# Shaping a minibinder against the LprI domain of Acinetobacter gerneri

A site that mixes exposed hydrocarbon with charged groups poses a double problem: a binder must cover the nonpolar surface without stranding any charge away from water or a partner. The lysozyme inhibitor LprI N-terminal domain-containing protein of Acinetobacter gerneri presented such a site, made of a leucine-rich helix, strands bearing aromatic rings, and loops carrying both kinds of charge.

The target sequence was: MKKYILVLLSALFFSSTLYADDQQDDRFYDLFPGTVVQKDNQLYLHTCRAADALFLLKFNHAEDQEKVSKLVEKYQKFWLYVSAYADEKNGKYYMTVNKIVAEHLNETCHLTDLLDELGS

The starting design, a helical minibinder of 70 residues, was: SEKERYIAEIYRRARRYLPREDAEELRRLLERQKSARPLREIIRVLDEFGEDELLAVFARILAALRRGAQ

Computed backbone of the complex, before any changes:
């Protein structure tokens, strides 16, 4: 009789990988380009997409929050691509960062910053 | 050079939207830039706009370059 029997079934039942996929967040993460603004001890992504907006950042991983905080302290300007999903509640915008995909130090992706630089 | 490649790319894109004489002026003003960094920034900014926005974006970039050349 082929029961994976006590040992194999126990291993499968204790494996979190099966239910990690089933309980994984089913929302789609997009790529968002933007600079980071710190206001009132909170981090915001100022997106570089045509719809210029501020999103309060939340991080799935605490190490990513620490990294972004250090970048804000260390660099006068930089921008990031983040893999994230955006949300709106009660007229406020939020972004949950899943992964920092790329860092672009000492550069801007904002049109207004570029125009100010070129015009000076 | 890196600068020359970026100028060629920006000019190639600008020709789709700007009148020819404006695109030529844009190219000349870009050649006056001292480093490649602002040229990279132009390319990154252009990548974030849709087709229906790019004429206006190029016009604003050209106007800013004109101001910087005064």

Each step applied one or more mutations to the current lead, the best design up to that point. All structures and effects on binding were computed from a model's assessment of the interface, and none was measured.

## The end of helix 3 and the face of helix 4

Step 1 combined E48->L, F49->Y and L65->I, and predicted affinity rose. Binder E48 had rested against target P33 and hydrogen-bonded to target Y81. Leucine lay against both and against target R49, to which its backbone also formed a hydrogen bond. Binder Y49 kept the phenylalanine's contact with target L111 and exchanged target A50 for R49, while I65 only grazed target L118, which L65 had contacted fully. Binder R44 also gained interactions with target H104 and E107. No single mutation could be credited, and all three were carried forward.

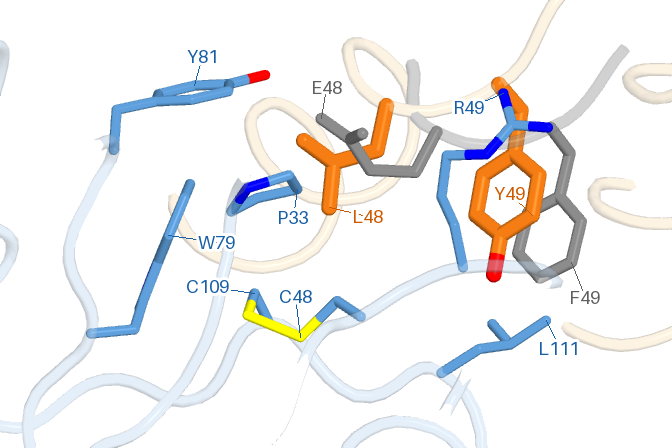
E48->L and F49->Y are shown near target P33, R49, Y81 and L111, with old side chains in gray, new ones in orange and target residues in blue. Each close-up shows one of several predicted models, with close polar atoms joined by dashes; the description keeps to bonds found in a majority of the models.

With A64->T in step 2, the design was predicted to bind more weakly. Threonine met target L115 as alanine had, but binder E41 lost its salt bridge to target K77 and its hydrogen bond to the backbone of target T108. The larger, branched residue on helix 4 may have shifted the binder's seating. Alanine was kept.

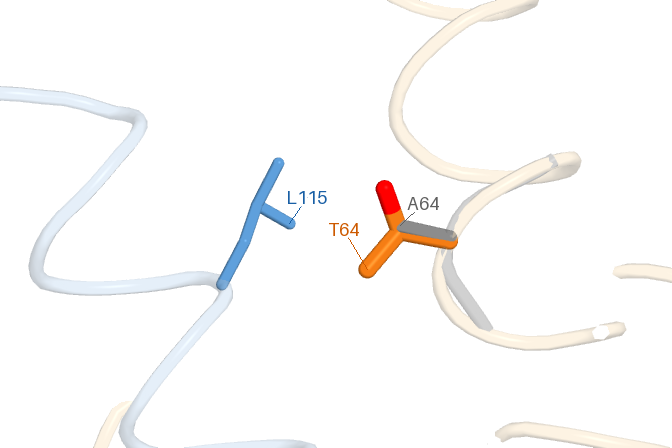
A64->T is shown beside target L115, with the old binder laid onto the new pose.

## Along helix 3 and its flanking loops

Step 3 introduced E41->Y, and predicted affinity fell sharply. Tyrosine preserved the hydrogen bond to the target's T108 backbone and lay against target L114 and E117, but it could not form the salt bridge to target K77. That charge pair appeared to be worth more than the added surface, even though it placed the glutamate near the like charge of E117.

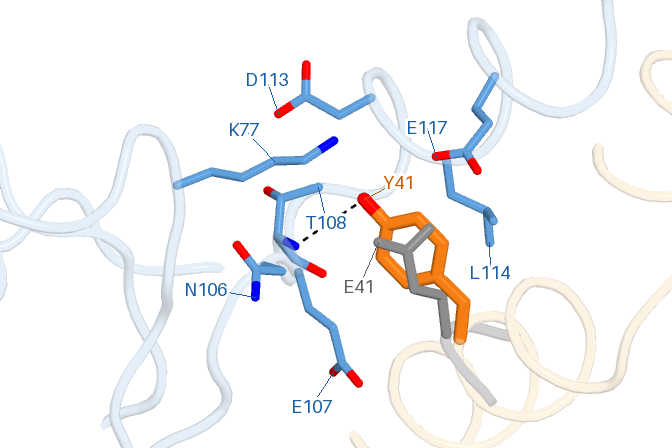
E41->Y is shown among target K77, E107, T108, L114 and E117.

R40->N, L48->E and R60->L, made together in step 4, left the design far less likely to bind, by the model. Binder N40 lost the arginine's salt bridge to target E107, and L60 only brushed target L111 and L115, where R60 had rested on L115. Binder E48 recovered its hydrogen bond to target Y81 but gave up leucine's wider packing. Any of these changes could have contributed, and none was kept.

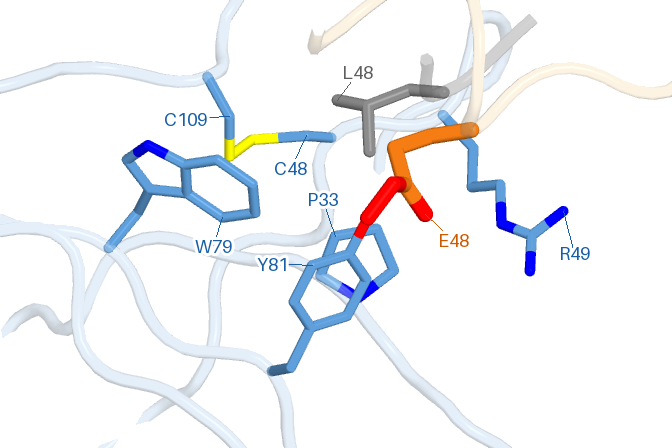
L48->E is shown with target P33, R49 and Y81.

Step 5 made L48->Q alone, and binding was predicted to be much weaker. Glutamine held on only to target P33, losing leucine's contacts with target R49 and Y81, and binder E41 lost its bonds to target K77 and T108. Since glutamine is uncharged, the result suggested that the proline and aromatic ring here preferred a nonpolar partner, and that neutrality was not enough.

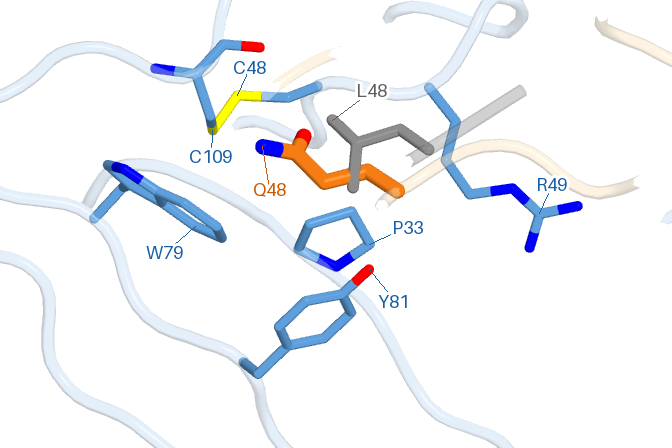
L48->Q is shown near target P33, R49, W79 and Y81.

The mutation I42->L in step 6 left predicted affinity about level. Isoleucine had touched target L114 and L118, whereas leucine reached only L114. Binder Q33 picked up L118, and other new contacts may have helped offset the loss of binder E41's bonds to target K77 and T108. The current lead retained isoleucine.

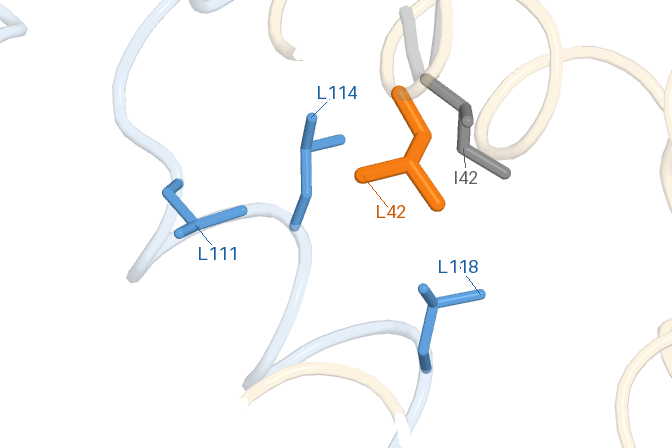
I42->L is shown against target L111, L114 and L118.

Step 7 brought together Q33->V, Y49->E and I65->V, and predicted affinity fell. Binder position 33 had no lasting contact in either form, and V65 made fuller contact with target L118. Binder E49, however, lost the tyrosine's contacts with target R49 and L111 and merely skimmed target C48. The salt bridge from binder E53 to target R49 also disappeared, as did binder R44's hold on target H104. Removal of the ring was a plausible cause, though it was not isolated.

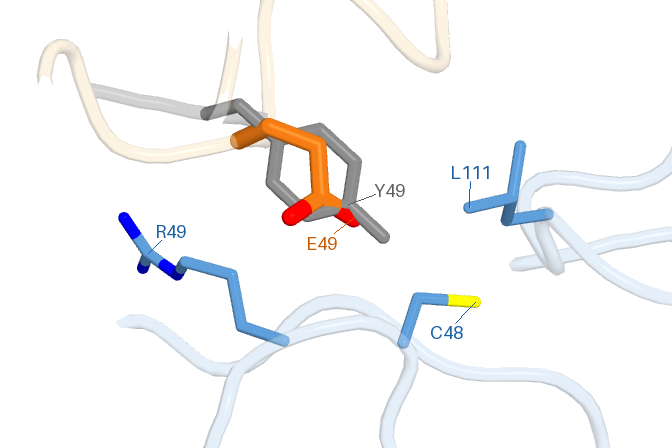
Y49->E is shown with target C48, R49 and L111.

After the charge reversal R37->E in step 8, the design was predicted to bind far more weakly. Arginine had paired with target E117 despite lying near the positive target K77, while glutamate found no stable partner. The salt bridges from binder R40 to target E107 and from binder E41 to K77 vanished too, suggesting that these charges worked as a network.

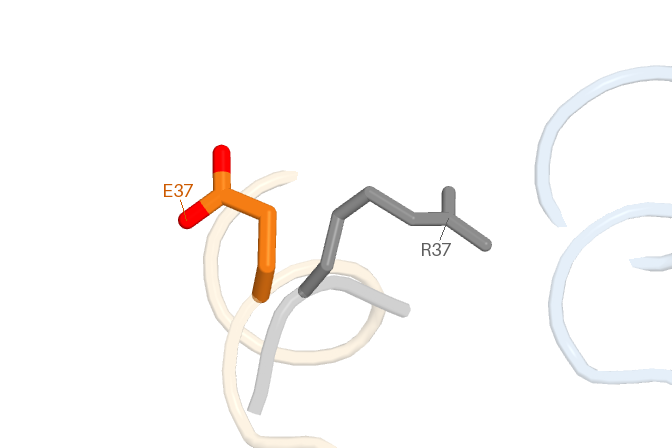
R37->E is shown with the old binder laid onto the new pose and no target residue close enough to draw.

Step 9 made R44->H, and the design was predicted to bind more tightly. Like arginine, histidine lay against target W79 and H104. It lost the hydrogen bond to H104 and replaced the salt bridge to target E107 with a hydrogen bond. Meanwhile, binder R37 gained contact with target N106, and binder E41 with target T108 and L114. A compact ring may have suited the aromatic surface and let helix 3 settle closer. H44 became part of the current lead.

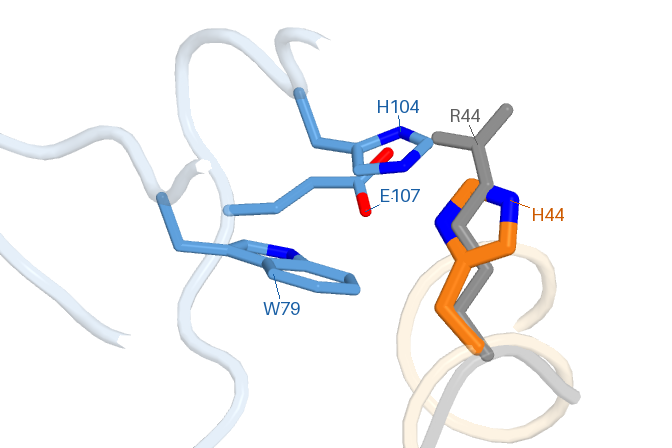
R44->H is shown beside target W79, H104 and E107.

## The two ends of helix 4

In step 10, E53->M lowered predicted affinity. Glutamate had formed a salt bridge with target R49, and methionine made no persistent contact in its place. The position seemed to contribute through charge, which a nonpolar chain could not supply.

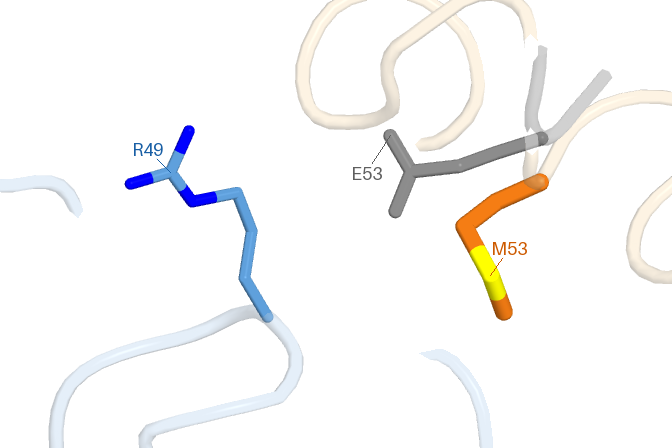
E53->M is shown near target R49.

I65->F followed in step 11 and made the design much less likely to bind, by the model. Phenylalanine rested on target L118, which isoleucine had scarcely reached, but binder I42 lost target L114 and binder E41 lost its salt bridge to target K77. The bulky ring may have gained its local contact by displacing helix 3.

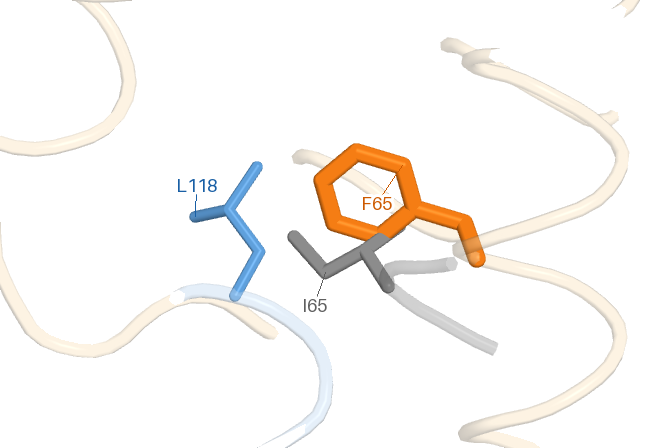
I65->F is shown next to target L118.

## Helix 2 and the aromatic strands

Step 12, R20->E, produced no appreciable change in predicted affinity. Neither side chain at this helix 2 position engaged the target, which probably explained why reversing the charge mattered so little. The mutation was not retained.

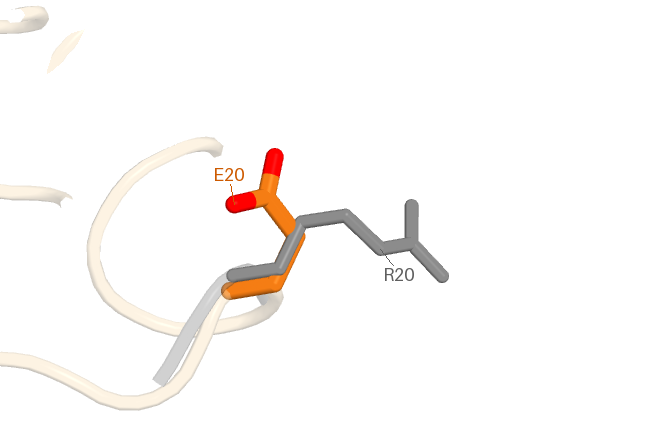
R20->E is shown with no target residue near enough to draw.

Step 13 joined R20->E with R28->E and H44->R, and binding was predicted to weaken. Neither helix 2 position held a target contact. The restored arginine regained its hydrogen bond to target H104 and its salt bridge to target E107, but binder R37 lost target N106 and binder E41 lost target T108. This agreed with the preference for histidine in step 9, although an effect of the added negative charges could not be excluded.

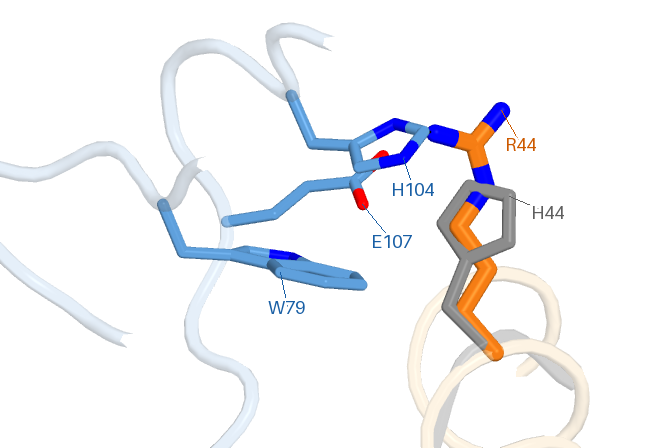
H44->R is shown with target W79, H104 and E107.

## The middle of helix 4

With I61->V in step 14, predicted affinity dropped steeply. Isoleucine had only grazed target L115 and L118, and valine actually made fuller contact with L115, so the local contacts did not explain the result. Binder R37 and E41 lost contacts, including the salt bridge to target K77. Isoleucine may therefore have helped hold the binder's helices in position.

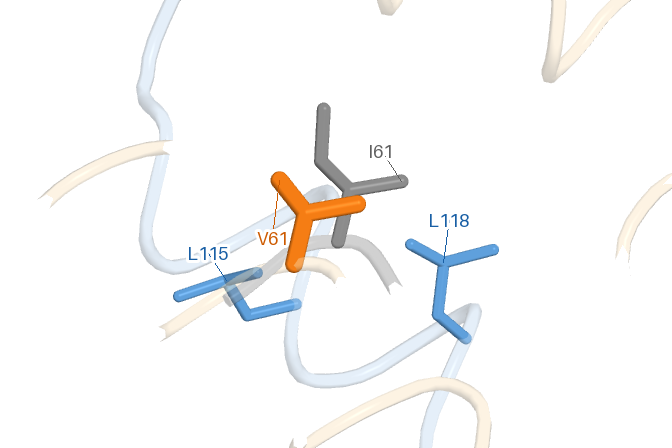
I61->V is shown beside target L115 and L118.

Step 15 introduced A59->E, and the design was about as likely to bind as before, by the model. Neither residue had a lasting contact with the target, and the new carboxylate presumably remained in water. The current lead was unchanged.

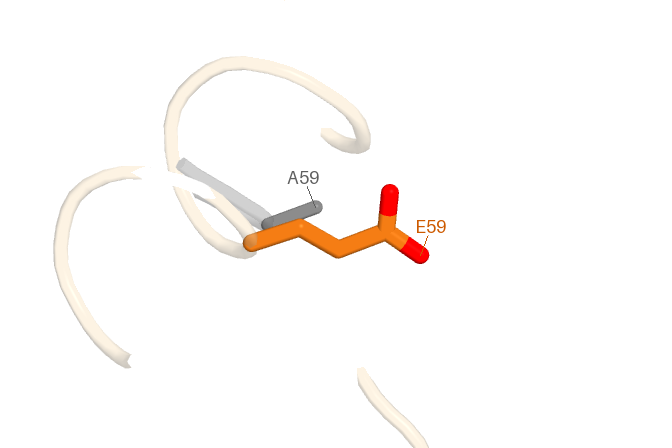
A59->E is shown with no target residue within drawing range.

## Helix 3 against the strands and loops

L48->K in step 16 caused a large fall in predicted affinity. In the current lead, leucine lay against target P33, Y81 and C109, with its backbone bonded to target R49. The lysine variant could not be placed reliably, so its contacts were unknown. A positive charge would plausibly be unwelcome on a largely nonpolar patch beside an arginine.

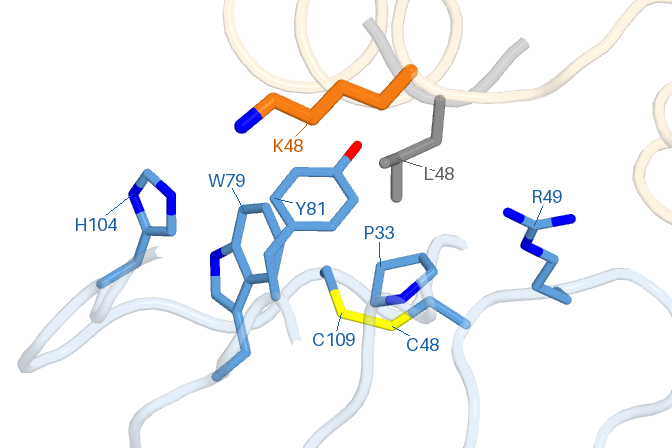
L48->K is shown with target P33, R49, Y81 and C109.

Step 17 made R40->K, and predicted affinity held steady. Lysine preserved the salt bridge to target E107, suggesting that either positive side chain could serve, although binder R37 lost its contact with target N106. Arginine was kept.

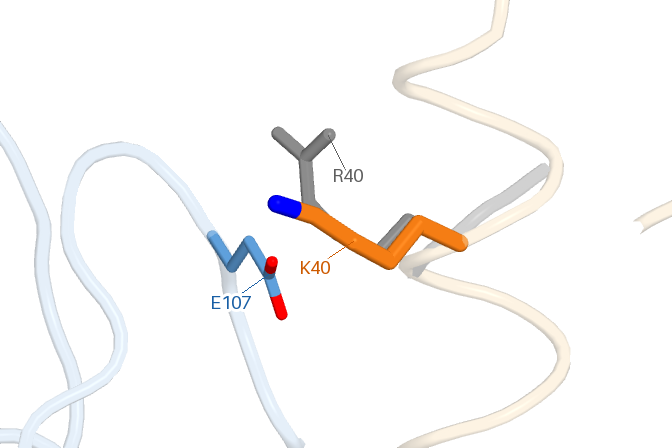
R40->K is shown beside target E107.

## The interface as a whole

The best design overall was the lead established in step 9, carrying R44->H, E48->L, F49->Y and L65->I. It was predicted to bind far more tightly than the starting design, and its interface was modelled with confidence.

Its sequence was: SEKERYIAEIYRRARRYLPREDAEELRRLLERQKSARPLREIIHVLDLYGEDELLAVFARILAAIRRGAQ

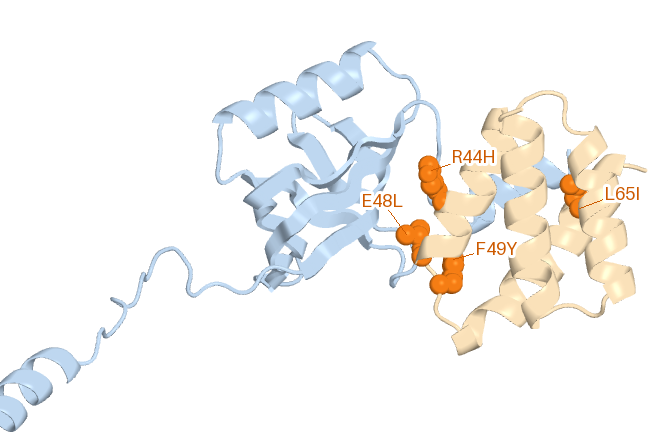
The final complex is shown with the target in pale blue, the binder in pale orange and the side chains that differ from the start as orange spheres.

The predictions favored a nonpolar center bordered by matched charges. Binder L48 covered target P33, Y81 and C109, while binder I42, V45, Y49, V57, R60 and A64 lined the target's leucine-rich helix. Histidine was preferred to arginine at binder position 44, against target W79 and H104. Around this center, the model favored positive side chains at binder positions 37 and 40, facing target E117 and E107, and glutamates at 41 and 53, facing target K77 and R49.

The predictions argued against polar or charged residues at binder position 48, and against removing or reversing the paired charges. They also disfavored several changes of size on helix 4: threonine at 64, phenylalanine at 65 and valine at 61. Each of these kept or improved its own contact while helix 3 lost others, so a side chain's predicted value depended on how the whole binder sat.